Nanobody design against a DsrE/DsrF-like family protein from Picrophilus torridus

Target sequence: MDRLLIIIVSGDKERAMLGMNFAMHTTIDTKLVLFGPSENLVTEDDDARNMASKLIENGIITTACINYVKDKPAESKLREMRIVLEPVGKIISDYIKDGYVPVTF

Starting nanobody, numbered sequentially along the chain: EVQLVESGGGLVQPGGSLRLSCAASDYTLSDAYVGWYRQAPGKGREFVAAINADGDTYYADSVKGRFTISRDNSKNTVYLQMNSLRAEDTAVYYCAAVNLRRGGKAYWGQGTQVTVSS

Predicted complex (target, then binder):
């Protein structure tokens, strides 16, 4: 099992930051998808935004769910952060087909 | 090696039109999310438009009704038709592609300059 997909739903800063910090320091090939309240958190909280920005630079975050943020302020902010917004069912399915094992934080 | 190459930029009068192209080598754009971004001097990189593998399109509010994104799979190319150009559209335009079936890595072009000046 060489590939991990971390899914962060929670808008609770402590829980979301634990998941992002795990992704930053793991030695396993890891991707992270934002789905739900965590999408708002990374656009609204400076610490979460800074961590997410580092994960984006490292190629760990590339995607988040469009359906949760569509037509809300977070949509444009996430696109400015260079995050691809697609339906999360498609995102997760495509990662699983590419060999990623999902884990939720 | 994956390469994305933008072309079609140039100098145009306000109200004019340009068509930008993003052509890929060693990468299939029909399976990818392809986005256009722009960066004006002294500003951050701004989202412009995107097309996903299913053909759904997305536009920034500032370009809706004026810009159209499209894909020609036979040429492995994505286009950005820019109509009714304004001075504020002046920027370097970049294309980017992401295919989640290839690990989700984003690939970027080098950019093409668009200048709208009277």
């Amino acid at each position: 099992m060489d590939r991990l997909l971390i899914i962060i739903v929670s808008g609770d800063k402590e829980r979301a930051m634990l998941g992002m910090n795990f992704a930053m320091h793991t030695t396993i090939d890891t991707k992270l998808v934002l789905f739900g309240p965590s999408e708002n958190l990374v656009t609204e909280d400076d610490d979460a935004r800074n961590m997410a920005s580092k994960l984006i630079e490292n190629g760990i975050i590339t995607t988040a769910c469009i359906n949760y943020v569509k037509d809300k302020p977070a949509e444009s902010k996430l696109r400015e952060m260079r995050i691809v917004l697609e339906p999360v069912g498609k995102i997760i399915s495509d990662y699983i087909k590419d060999g990623y094992v999902p884990v939720t934080f | 090696e994956v390469q994305l190459v933008e072309s079609g930029g140039g100098l145009v009068q306000p109200g004019g039109s340009l068509r930008l192209s993003c052509a890929a080598s060693d990468y299939t754009l029909s399976d990818a999310y392809v986005g256009w971004y722009r960066q004006a001097p002294g500003k951050g990189r701004e989202f412009v438009a995107a097309i996903n593998a299913d053909g759904d399109t997305y536009y920034a509010d500032s370009v809706k009704g004026r810009f159209t994104i499209s894909r020609d799979n036979s040429k492995n190319t994505v286009y950005l038709q820019m109509n009714s150009l304004r001075a504020e559209d002046t920027a370097v335009y970049y294309c980017a592609a992401v295919n989640l079936r290839r690990g989700g890595k984003a690939y970027w072009g080098q950019g093409t300059q668009v200048t709208v000046s009277s």

All structures and changes in binding described here are computed predictions, not laboratory measurements.

1. N52Q+R102D. In the starting design, the first parent, CDR2 residue N52 hydrogen-bonds to and lies against target E86, while R102 in CDR3 grazes target D98. The pair is predicted to impair binding, and the variant has no reliable placement. A longer amide may miss E86, or the new aspartate may repel D98; the effects cannot be separated.

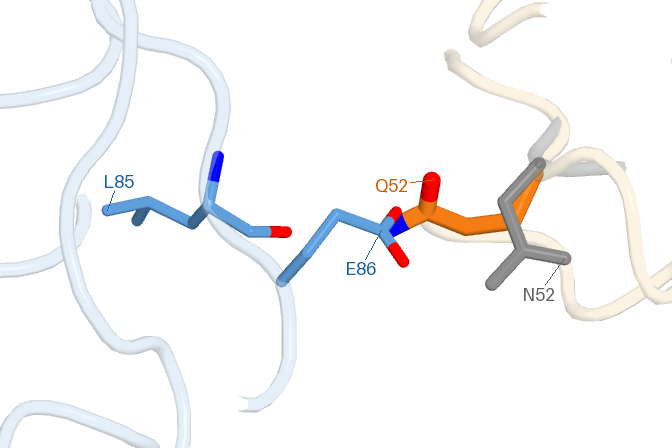
N52Q, overlaid on the parent's pose near target L85 and E86, with the old side chain gray, the new one orange and target residues blue. In every panel, a dashed line is a polar contact in that particular model; the text goes by what most predictions agree on, which may be fewer bonds.

2. G104I. This CDR3 glycine hydrogen-bonds through its backbone to target T62. The mutation is expected to hurt, leaving the binding mode uncertain. The loop may need glycine's conformational freedom here.

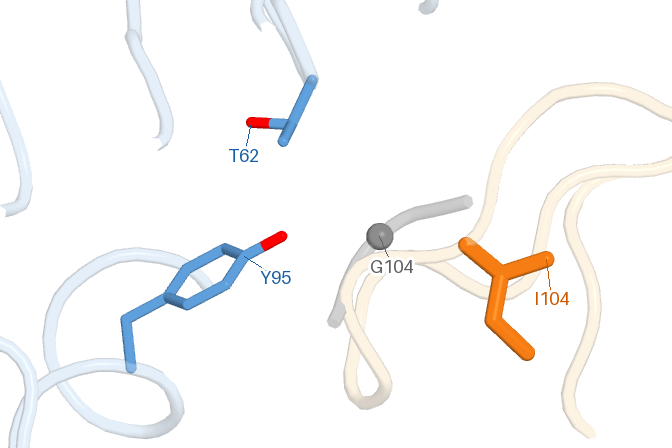
G104I beside target T62 and Y95.

3. Y33Q. Y33 in CDR1 hydrogen-bonds to target R79 and rests on target V84 and E86. The modelled interface deteriorates, and no dependable pose emerges. Glutamine can form hydrogen bonds but probably cannot replace the broad face of the ring.

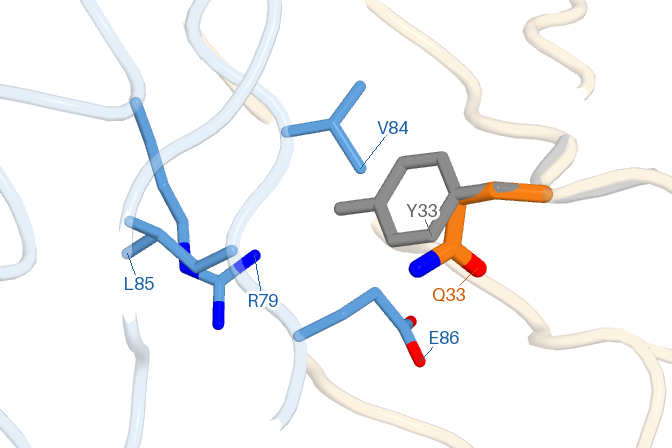
Y33Q superimposed on the parent's pose, with target R79, V84, L85 and E86.

4. A106M. A106 in CDR3 has no consistent contact with the target. This variant is superior by the score and becomes the parent. M106 lightly touches target R82 and V84, and the nanobody shifts. Its Y58 now lies against and hydrogen-bonds to target E86, its L100 trades target D94 and Y95 packing for V84, and its V98 loosens from V84. Methionine's own contacts are slight, so the gain may come from the repositioning.

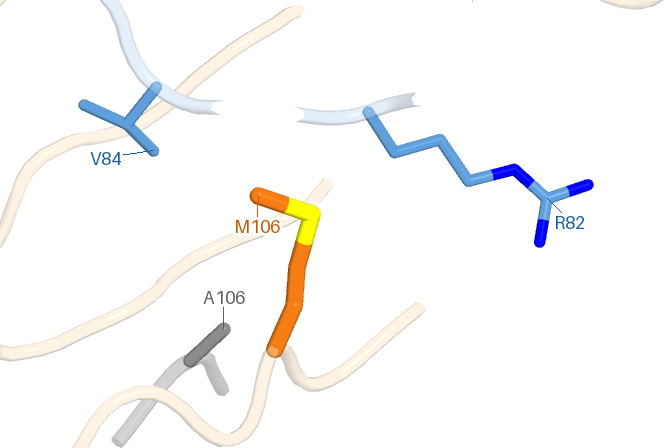
A106M near target R82 and V84.

5. Y33N. In the new parent, Y33 sits against target V84. Asparagine is predicted to be very harmful, and the complex cannot be modelled with confidence. A short polar side chain is probably a poor cover for valine.

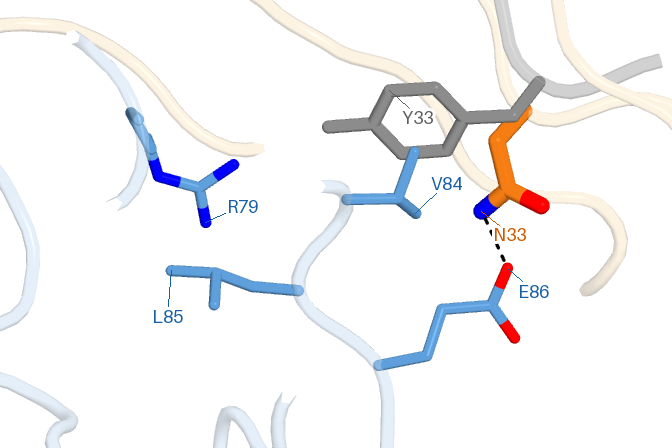
Y33N with target R79, V84, L85 and E86.

6. V98A. V98 in CDR3 only brushes target V84. The variant is inferior by the score. A98 makes no lasting contact, and the binder's Y58 loses its packing on target I66 and E86, suggesting that valine helps hold the nanobody's orientation.

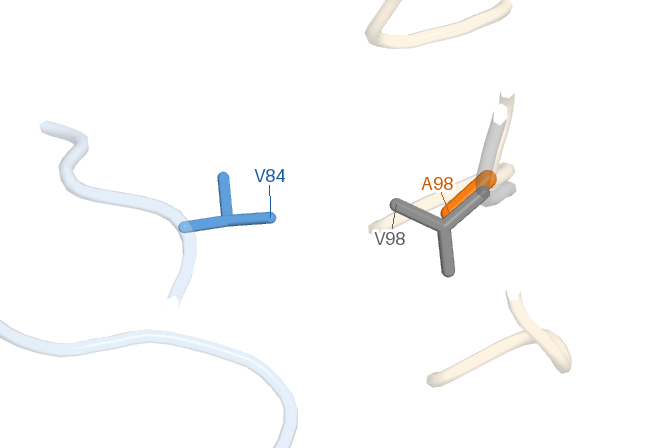
V98A next to target V84.

7. Y33F. This removes only the hydroxyl from the ring resting on target V84. The modelled interface deteriorates sharply, with no trustworthy pose. Aromatic character alone seems insufficient, though the contact with V84 does not explain why.

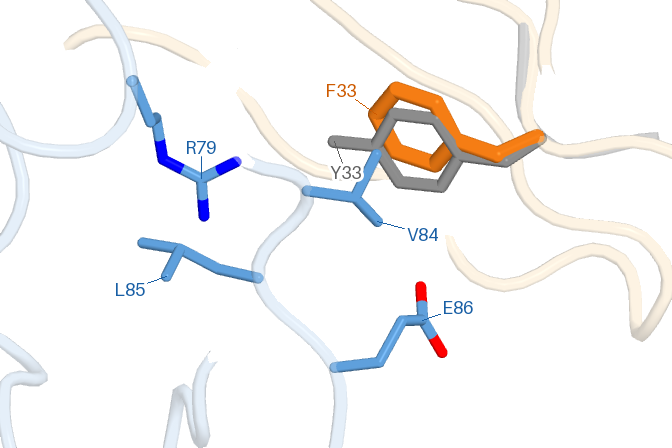
Y33F placed on the parent's pose, with target R79, V84, L85 and E86.

8. N52R. N52 still touches and hydrogen-bonds to target E86. Arginine is expected to hurt badly, and the docking becomes uncertain. Although its charge complements glutamate, it may be too long for a site that compact asparagine already reaches.

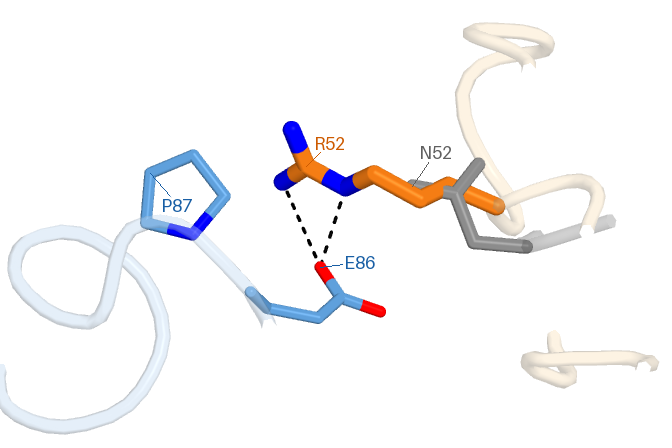
N52R beside target E86 and P87.

9. Y33K. A flexible, charged chain replaces the ring that covers target V84. The mutation is predicted to impair binding severely, and no reliable pose is found. Any attraction to nearby target E86 apparently fails to make up for the ring.

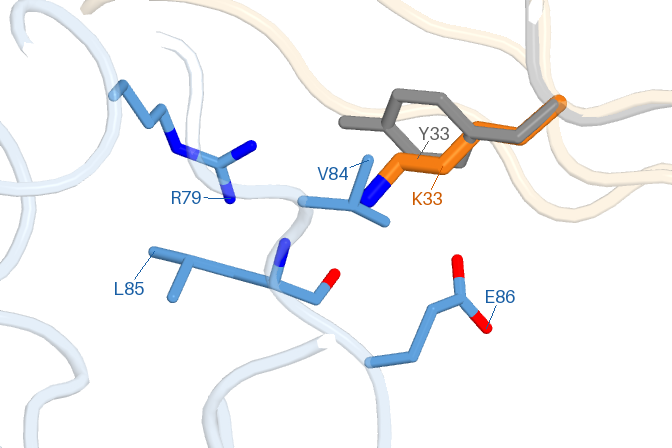
Y33K overlaid on the parent's pose, with target R79, V84, L85 and E86.

10. M106E. M106 makes glancing contact with target R82 and V84. The variant is far inferior by the score and lacks a credible binding mode. Glutamate could in principle pair with R82, but the position seems to prefer a long nonpolar side chain.

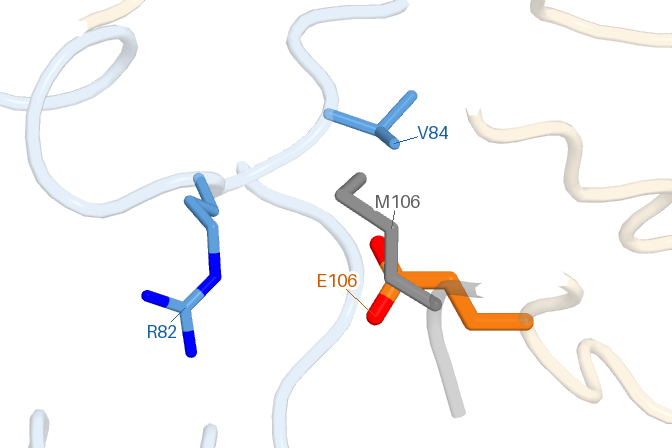
M106E near target R82 and V84.

11. L100P. L100 in CDR3 lies against target T63, V84 and I91, and its backbone hydrogen-bonds to target Y95. The modelled interface improves greatly, making this variant the parent. P100 rests on target E86 instead. The binder's F47 gains a backbone hydrogen bond to target E80, its V98 meets target T62, and its Y58 leaves target E86 for R79. Proline restricts the backbone and may hold CDR3 in a favorable shape.

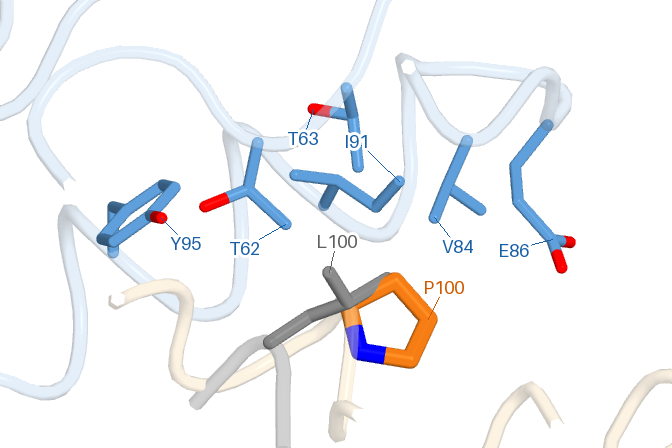
L100P among target T62, T63, V84, E86, I91 and Y95.

12. Y33W+N52I. Y33 contacts target V84, and N52 now lies against target E86 without a hydrogen bond. Together the mutations are expected to help, and both pass into the next parent. W33 spans V84 and E86, while I52 keeps the E86 contact. The binder's Y37 hydrogen-bonds to the backbone of target R79, and its P100 settles on target T63 and I91. The contacts just gained by binder F47, Y58 and V98 disappear. More nonpolar surface over V84 and the carbon stem of E86 may be the reason, but neither mutation can be credited alone.

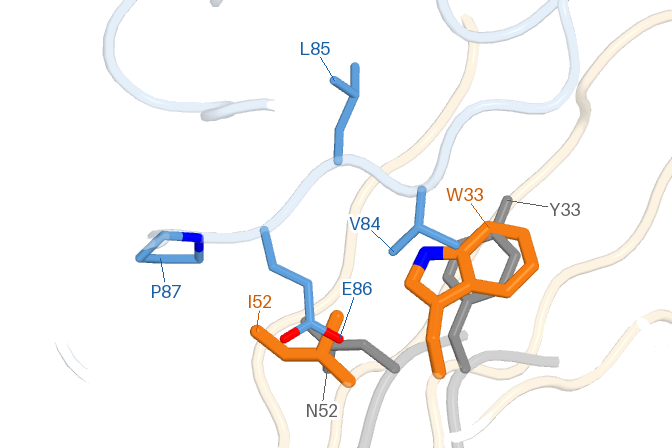
Y33W+N52I with target V84, L85, E86 and P87.

13. P100T+K105L. P100 touches target T63 and I91, with a backbone hydrogen bond to target Y95; K105, also in CDR3, skims target E57, N58 and G59. The combination is predicted to be very harmful, leaving the pose unresolved. Losing proline's rigidity or lysine's charge near E57 could each contribute.

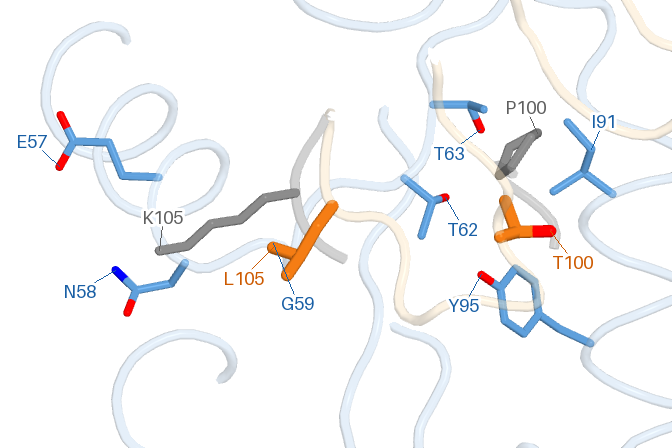
P100T+K105L superimposed on the parent's pose, with target E57, N58, G59, T62, T63, I91 and Y95.

14. G104N. G104 now shares a backbone-to-backbone hydrogen bond with target G59. This variant is inferior by the score. N104 lies against G59 and hydrogen-bonds to its backbone, the binder's I52 reaches target P87, and its K64 forms a salt bridge with target D71. However, binder R101 loses its backbone hydrogen bond to target Y95. A side chain at 104 may distort the loop enough to outweigh the new contacts.

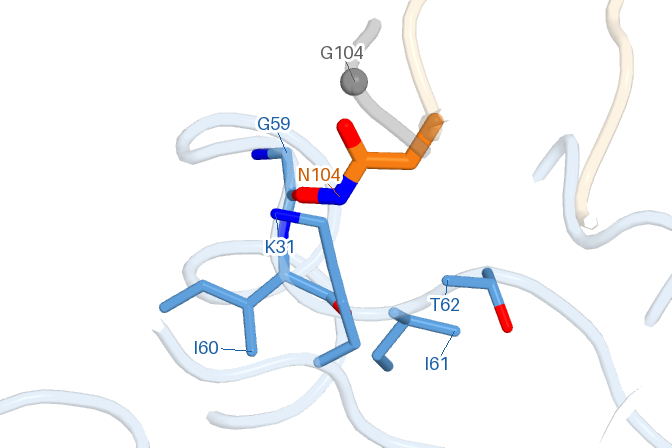
G104N with target K31, G59, I60, I61 and T62.

15. Y58W+R102Y. Y58 in CDR2 rests on target I66, and R102 just reaches target K31 and Y95. The modelled interface deteriorates markedly, with no convincing placement. Tryptophan may fit poorly against I66, but the CDR3 mutation could equally be responsible.

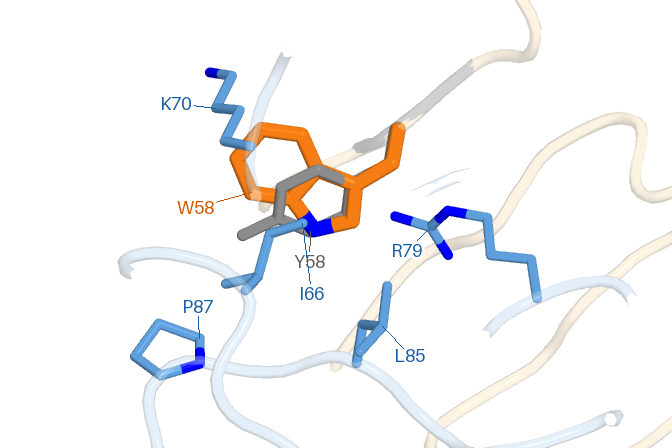
Y58W placed on the parent's pose, with target I66, K70, R79, L85 and P87.

16. Y58F. The ring against target I66 loses its hydroxyl. This is predicted to impair binding greatly, and the pose becomes unreliable. The hydroxyl appears to matter, although packing on I66 does not account for that.

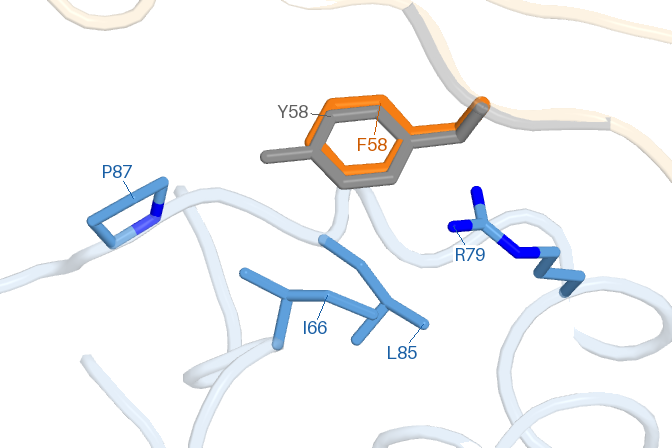
Y58F overlaid on the parent's pose, with target I66, R79, L85 and P87.

17. Y58F+P100D. Y58 contacts target I66, while P100 contacts target T63, I91 and Y95. The pair is expected to hurt badly and yields no dependable complex. Aspartate may sit poorly against nonpolar I91, but Y58F is very damaging alone, so the share due to P100D is unknown.

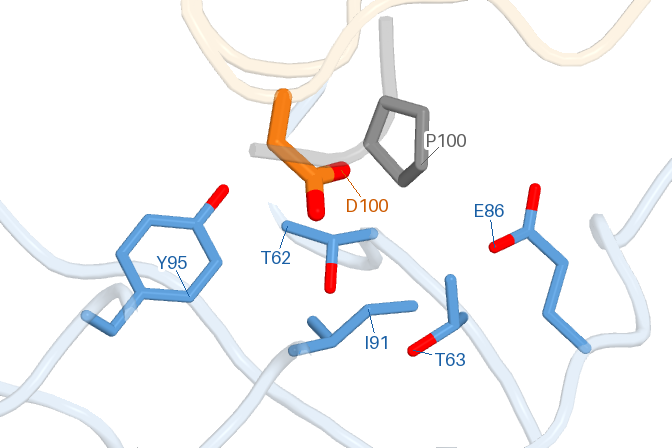
P100D superimposed on the parent's pose, with target T62, T63, E86, I91 and Y95.

18. G103S. G103 in CDR3 lightly touches target K31, G59, T62 and Y95. Serine is predicted to be harmless but no real improvement, so the parent keeps glycine. S103 makes the same faint contacts, suggesting room for a small side chain.

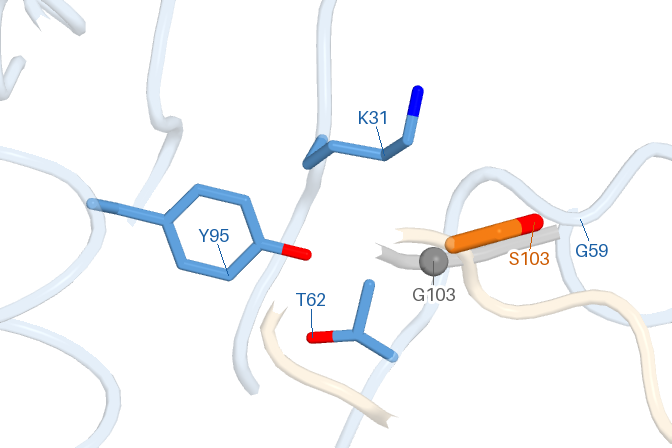
G103S among target K31, G59, T62 and Y95.

19. I52L+G104D. I52 lies against target E86, and G104 has its backbone hydrogen bond to target G59. The variant is inferior by the score. L52 retains the E86 contact, whereas D104 has no stable partner. The binder's G103 gains a backbone hydrogen bond to target K31, but its R101 loses the one to target Y95. The echo of G104N points toward position 104, without clearing I52L.

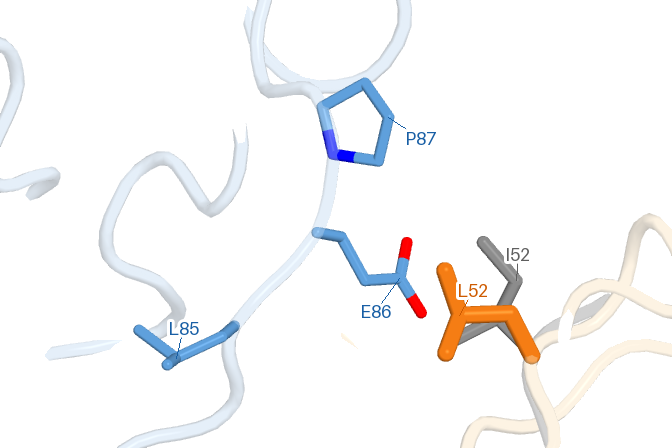
I52L beside target L85, E86 and P87.

The best design is variant 12, which carries Y33W+N52I+L100P+A106M. It is far superior to the start by the score, and its interface is predicted with confidence.

Final sequence: EVQLVESGGGLVQPGGSLRLSCAASDYTLSDAWVGWYRQAPGKGREFVAAIIADGDTYYADSVKGRFTISRDNSKNTVYLQMNSLRAEDTAVYYCAAVNPRRGGKMYWGQGTQVTVSS

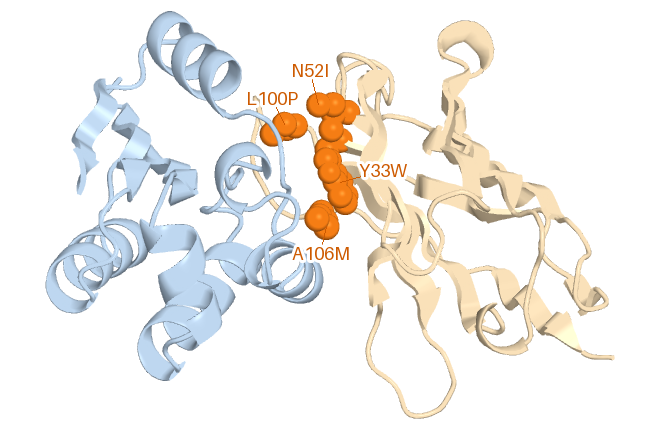
The final complex, with the target pale blue, the nanobody pale orange and the side chains that differ from the start as orange spheres.

The predictions favor a binder that covers target V84 and E86 with a large ring at 33 and a compact side chain at 52, best as the W33 and I52 pair. Tyrosine is preferred at 58, against target I66. In CDR3, proline suits 100, over target T63 and I91, and methionine suits 106, against target R82. Valine is preferred to alanine at 98, and glycine at 104 keeps a backbone bond to target G59. Binder R101 contributes a salt bridge to target D94, packing on target I91 and a backbone bond to target Y95. The framework also takes part, with Y37 and F47 meeting target R79 and W108 meeting target R82, though these residues and R101 are untested by mutation.

The predictions argue against Q, N, K or F at 33, phenylalanine at 58, and I, N or probably D at 104, while serine is tolerated at 103. Adding a charge simply because an opposite one is nearby is also disfavored, as K33, R52 and E106 show. This target appears to reward close-fitting, largely nonpolar side chains and a CDR3 that holds its shape.